Client: What surface of the target does the binder cover?

Consultant: On this methylated-DNA--protein-cysteine methyltransferase from Actinomycetes, it covers a loop near the N-terminus and parts of two helices, a mixture of nonpolar and charged side chains. The structures and binding effects, however plausible, are computed rather than measured.

Client: The target sequence is MTAERVIDSPLGRLLLTATDRGVSAVSFEADLDVPRDADRSSPQRDCAPSSGQHPSAAHHLERAEAELAEFFAGERRGFTVPLAPPATTELRRAVHNHLAQIPYGTTRTYTQVADSVGRPRATRAIGSACGSNPLPILVPCHRVLRADGSLGGYRGGLEAKRMLLDLESGR

The starting 74-residue minibinder is MPEPPEGSSPEEILRFYKRELERAGAPPPYRRMYERSQRALSREEDPEKARKQAKPIRRLFRAALRFALKRAAQ

Predicted complex (target, then binder):
């Protein structure tokens, strides 16, 4: 059973999805890329807040919303809400677990992540695994850069990635 | 939610949001977003390319302003 909640953020609206075990997905508005005007018969249920349907799932969403608001205000550096990402491949799981360990205000390169997960020759696959992160922001894939310091890619767009990095650097 | 005047140039839109974010008490990183955006748009001489560059920037500024206003109301 799942619950959903749309929240405002400086990166645009975010769709949060949770199960009773924790937050399972964060989606950027651009990721949704759904022409809501064109599909008026269905979208209300998909976009509606699901608060109250599943007490534990709704509670996780309330916690995540509060923590994300503090994070974007510069008042929080880490998250305490439980996370329950969907099942995925062994490589993706290893990468996402490593991403979760990158400290606030620091960065790693794709090559460093590849080394850390035991795949030093697979930098392109590491990039793909970072892009498949179901929980951006909460699991900080924005903290991974190319070796030359350039941003690489980001599901929320490079402007969003730059804003997150600026927020964390305090500049 | 305040919006820039219809027909505003990309640079006028950025100045509008900078002013509104300051009024709302937005945290410092949003001012750096303005500075980068202003430099990027001032370097673009082709008006159509500048307009295309401004769209994603405007979306982030609008989102940041909505967020700041919501927090200020609490």
């Amino acid at each position: 059973m799942t619950a959903e909640r749309v929240i405002d953020s400086p990166l645009g609206r975010l769709l949060l999805t949770a199960t009773d075990r924790g937050v399972s997905a964060v989606s950027f508005e651009a990721d949704l890329d759904v022409p809501r005007d064109a599909d008026r018969s269905s979208p209300q249920r998909d976009c509606a807040p699901s608060s109250g349907q599943h007490p534990s799932a709704a509670h996780h969403l309330e916690r995540a919303e509060a923590e994300l608001a503090e994070f974007f205000a510069g008042e929080r550096r880490g998250f305490t809400v439980p996370l329950a990402p969907p099942a995925t491949t062994e490589l993706r799981r290893a990468v996402h677990n490593h991403l979760a360990q990158i400290p606030y205000g620091t960065t790693r390169t794709y090559t460093q992540v590849a080394d850390s997960v035991g795949r030093p020759r697979a930098t392109r696959a590491i990039g793909s695994a970072c892009g498949s992160n179901p929980l951006p922001i909460l699991v900080p894939c924005h903290r991974v850069l190319r070796a030359d310091g350039s941003l690489g890619g980001y599901r929320g767009g490079l402007e969003a990635k730059r804003m997150l990095l600026d927020l964390e650097s305090g500049r | 939610m305040p919006e820039p005047p219809e027909g505003s140039s990309p640079e006028e839109i950025l100045r509008f949001y900078k002013r509104e974010l300051e009024r709302a008490g937005a945290p410092p990183p949003y001012r750096r977003m303005y500075e980068r955006s202003q430099r990027a748009l001032s370097r673009e001489e082709d008006p159509e390319k500048a307009r295309k560059q401004a769209k994603p920037i405007r979306r982030l500024f609008r989102a940041a302003l909505r967020f700041a206003l919501k927090r200020a109301a609490q």

Every mutation is in the binder. What does L60M do? The leucine rests against target L11 and E159.

Consultant: Predicted binding is essentially unchanged, so leucine stays. Methionine keeps only the E159 contact, but may be a similar enough filler.

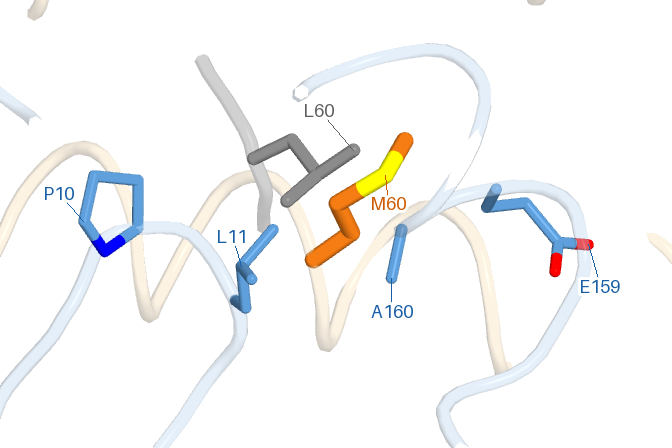
L60M near target P10, L11, E159 and A160, with the old side chain gray, the new one orange and target residues blue. Throughout, dashed lines are the polar contacts of just the one model drawn; the discussion ignores those that don't recur across predictions.

Client: And R36A? The arginine forms a salt bridge with target D166 and lies against the like-charged R162.

Consultant: It is strongly disfavored by the calculation and set aside. No reliable binding arrangement emerges, suggesting that the starting design depends on the salt bridge or the arginine's reach.

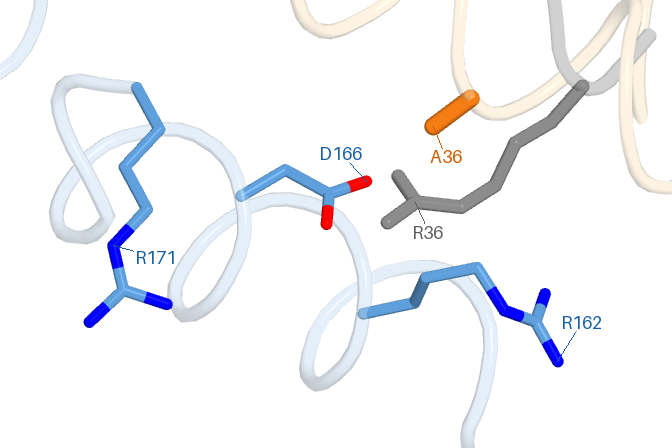
R36A with target R162, D166 and R171.

Client: What about F67W, where the ring meets target S9, P10, A69 and F72?

Consultant: This candidate is a better predicted binder and becomes the working design. Tryptophan trades A69 for A73, and its broader ring probably covers this largely nonpolar patch more fully.

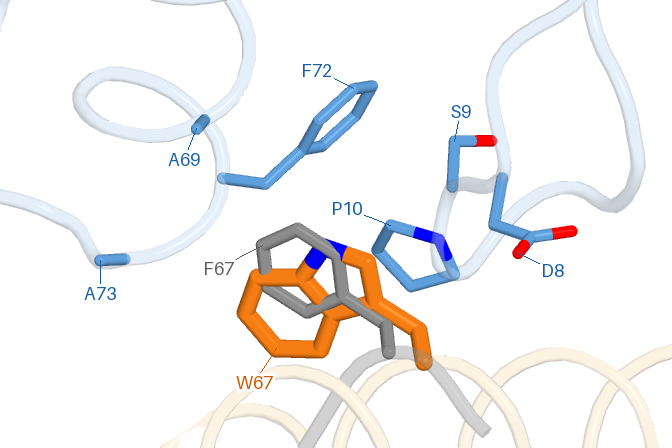
F67W with target S9, P10, A69, F72 and A73.

Client: How does I57N fare? The isoleucine leans on target E159.

Consultant: It makes little difference in silico and is not kept. Asparagine only grazes E159, so that contact seems to contribute little.

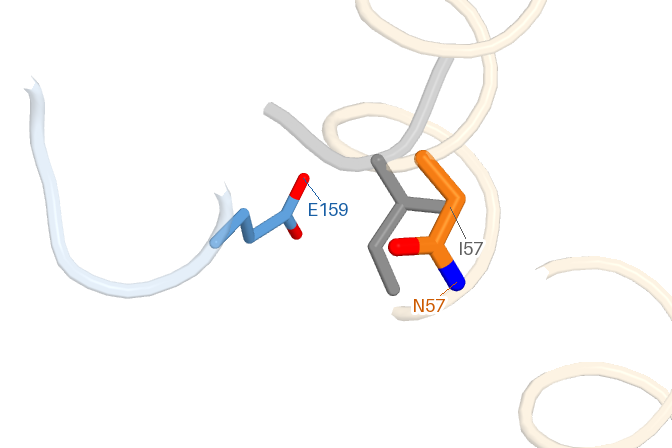
I57N with target E159.

Client: Take L65A with W67Y. L65 has no steady partner, while W67 covers target S9, P10, F72 and A73.

Consultant: The pair is expected to reduce affinity sharply and is dropped. The binder has no dependable placement. Tyrosine's hydroxyl may suit the patch badly, or L65 may support the fold.

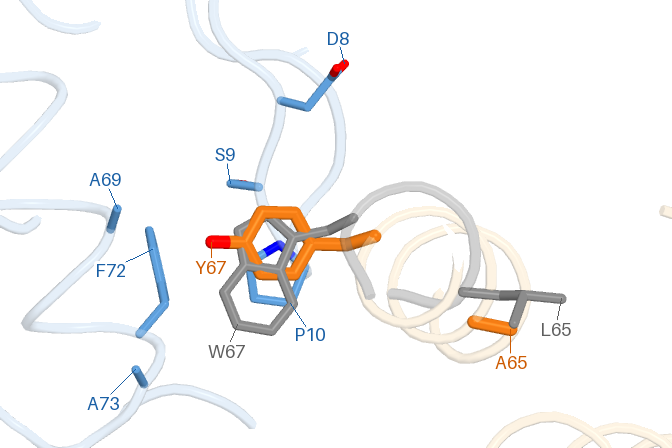
W67Y and L65A, with target S9, P10, F72 and A73.

Client: What of R36L with R71N? These arginines form salt bridges with target D166 and E75, respectively.

Consultant: The candidate underperforms badly in silico and is discarded. Its docking is uncertain, plausibly because both charge pairs vanish, though their shares cannot be separated.

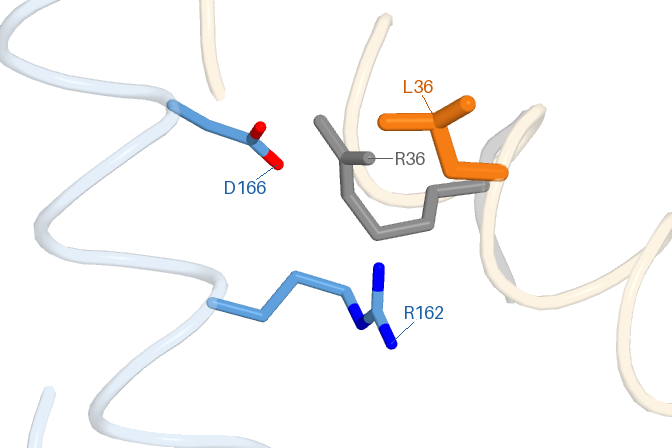
R36L, overlaid on the earlier design's pose, with target R162 and D166.

Client: And M33F, where methionine touches target M163?

Consultant: The calculation favors it, and it joins the working design. Phenylalanine reaches both M163 and R162, probably offering a flat face to their long side chains. Binder P56 also replaces I57 against target E159.

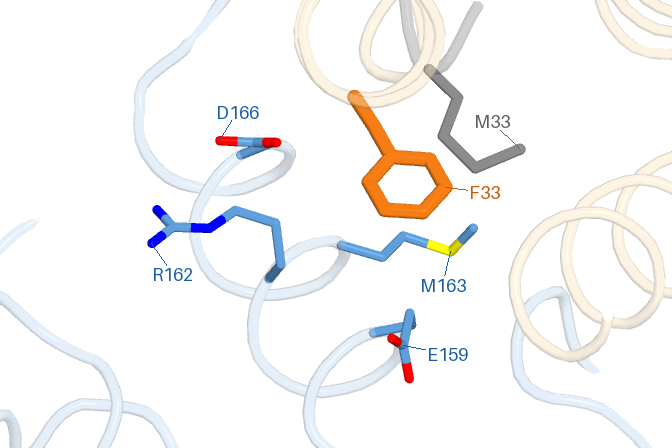
M33F with target E159, R162, M163 and D166.

Client: What about E45R with Q53L? Neither original residue steadily touches the target.

Consultant: That is a poorer predicted binder, so neither is kept. R45 still has no partner and L53 merely brushes target E159. The contacts do not explain the loss.

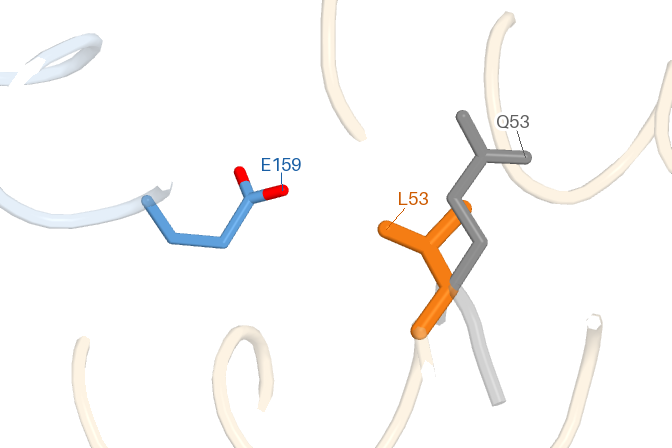
Q53L with target E159.

Client: How about A63G? The alanine lightly touches the target loop from S9 to G12.

Consultant: It is expected to reduce affinity, and alanine stays. Glycine skims only S9 and P10, and its flexibility may weaken the binder's third helix.

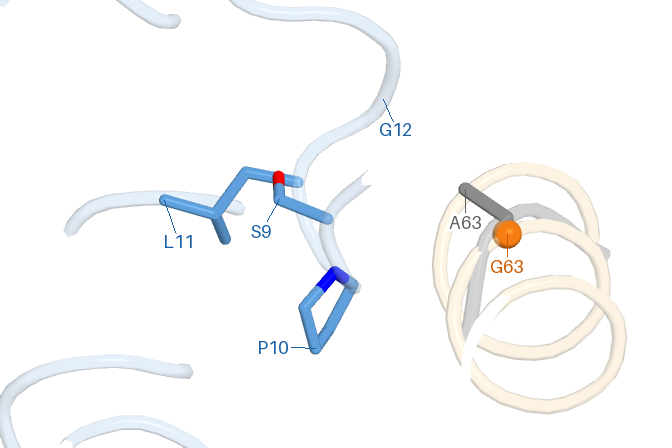
A63G with target S9, P10, L11 and G12.

Client: Consider W67V with Q74W. W67 sits on the patch around target P10 and F72, and Q74 has no steady contact.

Consultant: The calculation heavily disfavors the pair, which is dropped. No convincing complex forms. Valine is probably too small for the patch, although Q74W could contribute.

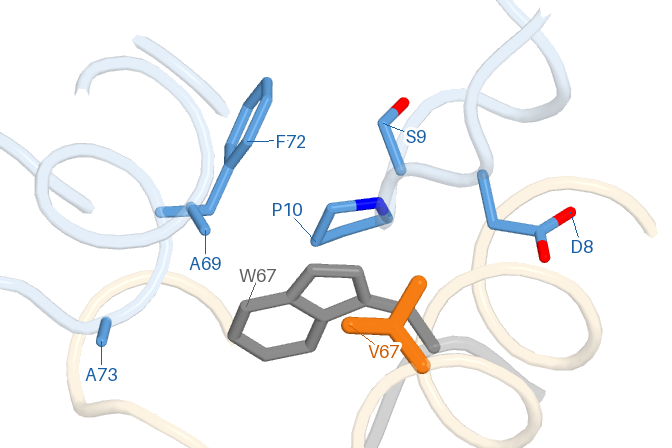
W67V, overlaid on the earlier design's pose, with target S9, P10, F72 and A73.

Client: What does Y30F do? The tyrosine contacts target P10 and M163 and hydrogen-bonds to the backbone of F72.

Consultant: Expected affinity is about level, so tyrosine remains. Phenylalanine retains both nonpolar contacts, suggesting that the ring matters more than the hydrogen bond.

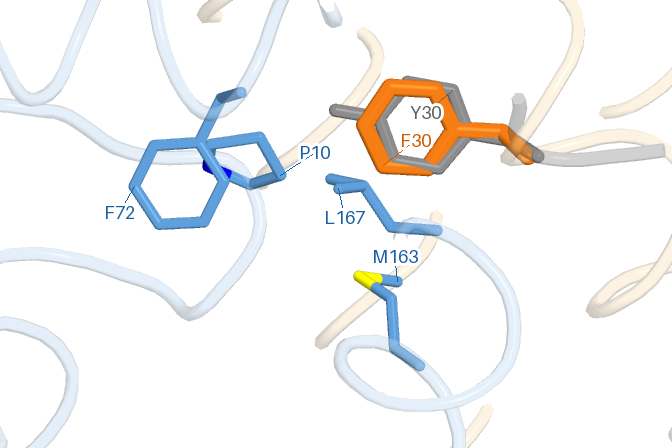
Y30F with target P10, F72, M163 and L167.

Client: And F33W with A63G? F33 lies against target R162 and M163, and A63 grazes the loop around P10.

Consultant: This is a much poorer predicted binder and is not adopted. W33 loses R162, G63 skims the loop, and binder L60 shifts from target M163 toward A160. Glycine was already unfavorable alone, and tryptophan's bulk may add strain.

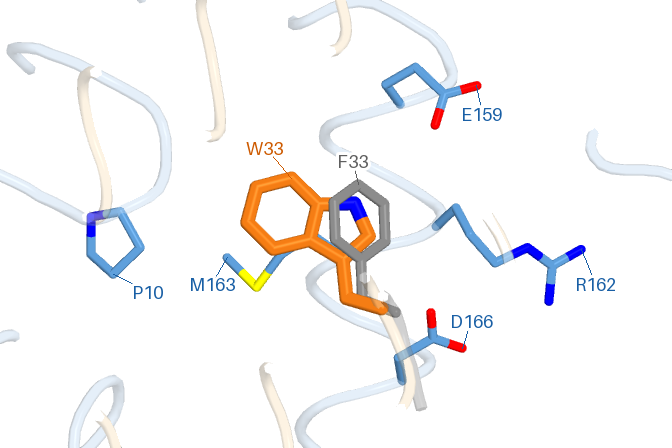
F33W with target P10, E159, R162, M163 and D166.

Client: What about R32L with A64E? R32 touches target D166 and hydrogen-bonds to S169, while A64 sits against P10.

Consultant: They underperform severely in silico and are dropped. The binder finds no trustworthy position. Leucine cannot make those side-chain hydrogen bonds, and glutamate may crowd a charge against P10, so either could be responsible.

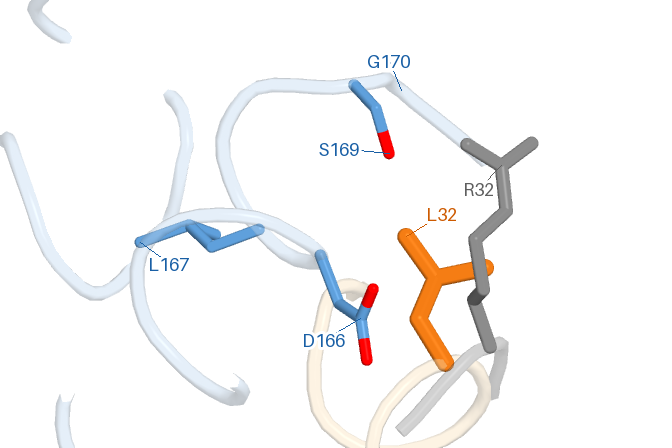
R32L, overlaid on the earlier design's pose, with target D166, L167, S169 and G170.

Client: How do P27F and W67F fare together? P27 touches target A73, and W67 covers S9, P10, F72 and A73.

Consultant: They are expected to enhance affinity greatly, giving a new working design. F27 has no steady partner, F67 trades A73 for A69, and binder A63 settles against P10. Binder P29 loses target L167, and Y30 loses its hydrogen bond. These contacts do not explain the gain. Since tryptophan was preferred earlier, P27F may help through the binder's own shape, but it is not isolated.

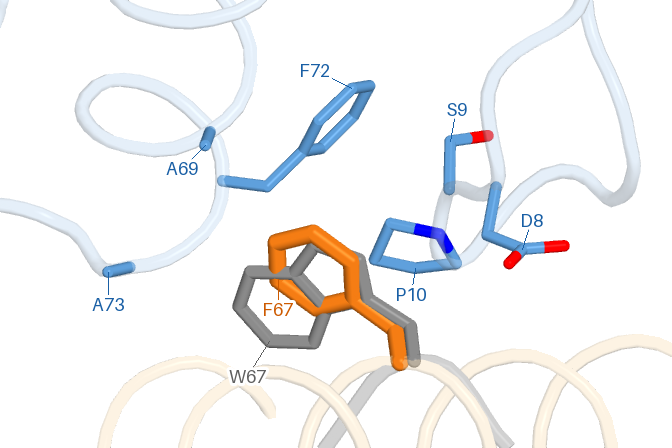
W67F with target S9, P10, A69, F72 and A73.

Client: And Y30F with F67W? Y30 meets target P10 and M163, and F67 meets S9, P10, A69 and F72.

Consultant: The candidate outperforms the working design in silico and replaces it. F30 keeps both contacts, W67 adds D8 and A73, and binder P29 regains L167. Wider coverage by tryptophan would fit the earlier single mutations, though both changes may contribute.

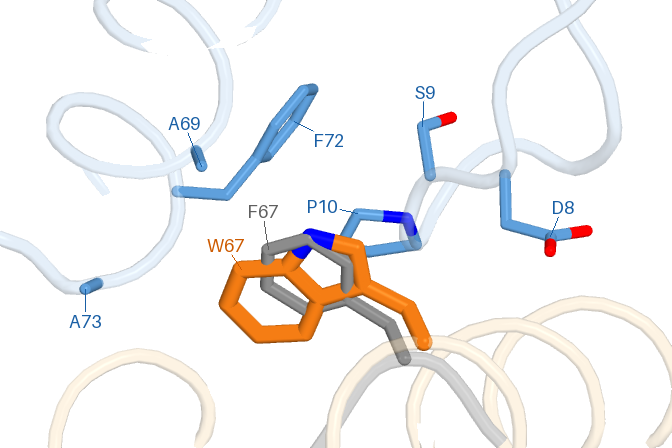
F67W with target D8, S9, P10, A69, F72 and A73.

Client: What of R36G with W67F? R36 touches target R162 and pairs with D166, while W67 spans the patch from D8 to A73.

Consultant: Predicted binding is about the same, and the working design stands. G36 only grazes R162, F67 gives up D8 and A73, and binder S37 gains a hydrogen bond to R162. That bond, or the mutations adopted since, may explain why losing R36 is tolerated here.

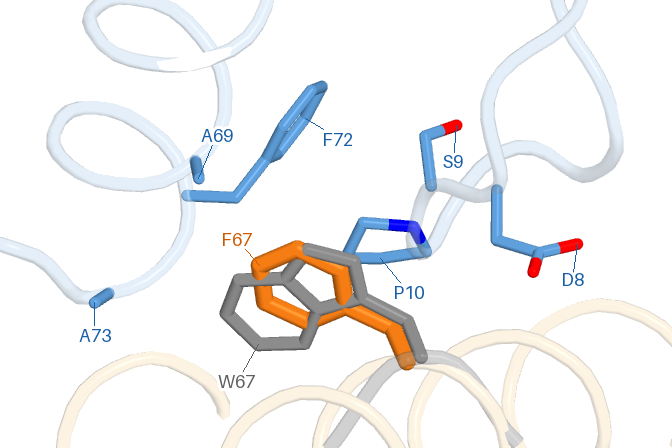
W67F with target D8, S9, P10, A69, F72 and A73.

Client: How about L60F with K70R? L60 contacts target L11, E159 and M163, and K70 forms a salt bridge with D8.

Consultant: The pair is disfavored by the calculation and left out. R70 preserves the bridge, while F60 exchanges E159 for P10. The rigid ring may fit less well, though neither mutation is isolated.

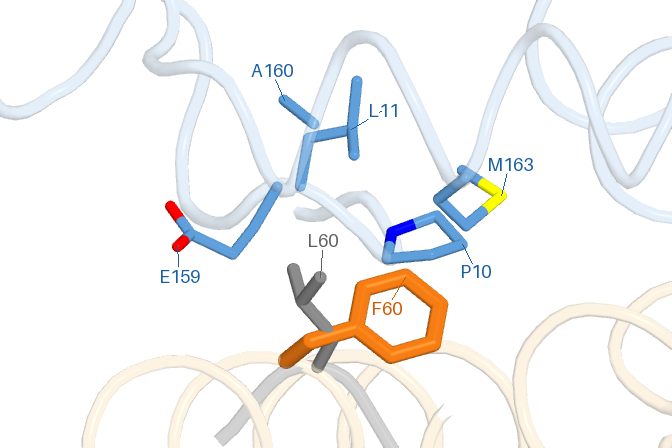
L60F with target P10, L11, E159, A160 and M163.

Client: And F33Y with R66M? F33 touches target R162, M163 and D166, and R66 lies near the like-charged R13.

Consultant: Expected affinity hardly moves, so neither is kept. Y33 holds those contacts and hydrogen-bonds to E159, while M66 removes the like-charge pairing and brushes D8. The cost of shedding water may offset these apparent gains.

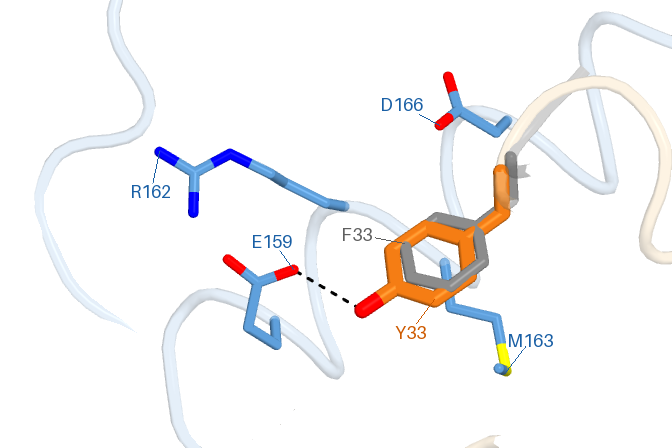
F33Y with target E159, R162, M163 and D166.

Client: Which design is best overall?

Consultant: The one carrying P27F, Y30F, M33F and F67W, a far better predicted binder than the start, with a confidently modelled interface.

Its sequence is MPEPPEGSSPEEILRFYKRELERAGAFPPFRRFYERSQRALSREEDPEKARKQAKPIRRLFRAALRWALKRAAQ

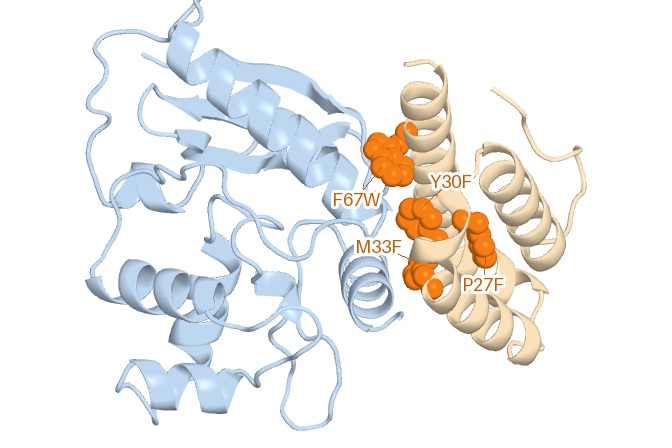
The final complex, with the target pale blue, the binder pale orange and side chains that differ from the start as orange spheres.

Client: So what does this target want from a binder?

Consultant: The predictions favor aromatic rings on its nonpolar surfaces. That means tryptophan or phenylalanine at binder position 67 over target P10 and F72, phenylalanine or tyrosine at 30 against P10 and M163, and a similar ring at 33 against R162 and M163. Position 60 suits leucine or methionine, and alanines at 63 and 64 fit closely against P10. F27 belongs to the largest gain, though its role is unclear.

Around the edge, they favor keeping binder R32 by target S169, a positive charge at 70 by D8, and R36 by D166, although one later candidate tolerates its loss. Avoid glycine at 63. On the less certain evidence of paired mutations, also avoid valine or tyrosine at 67, tryptophan at 33, phenylalanine at 60, leucine at 32 and glutamate at 64.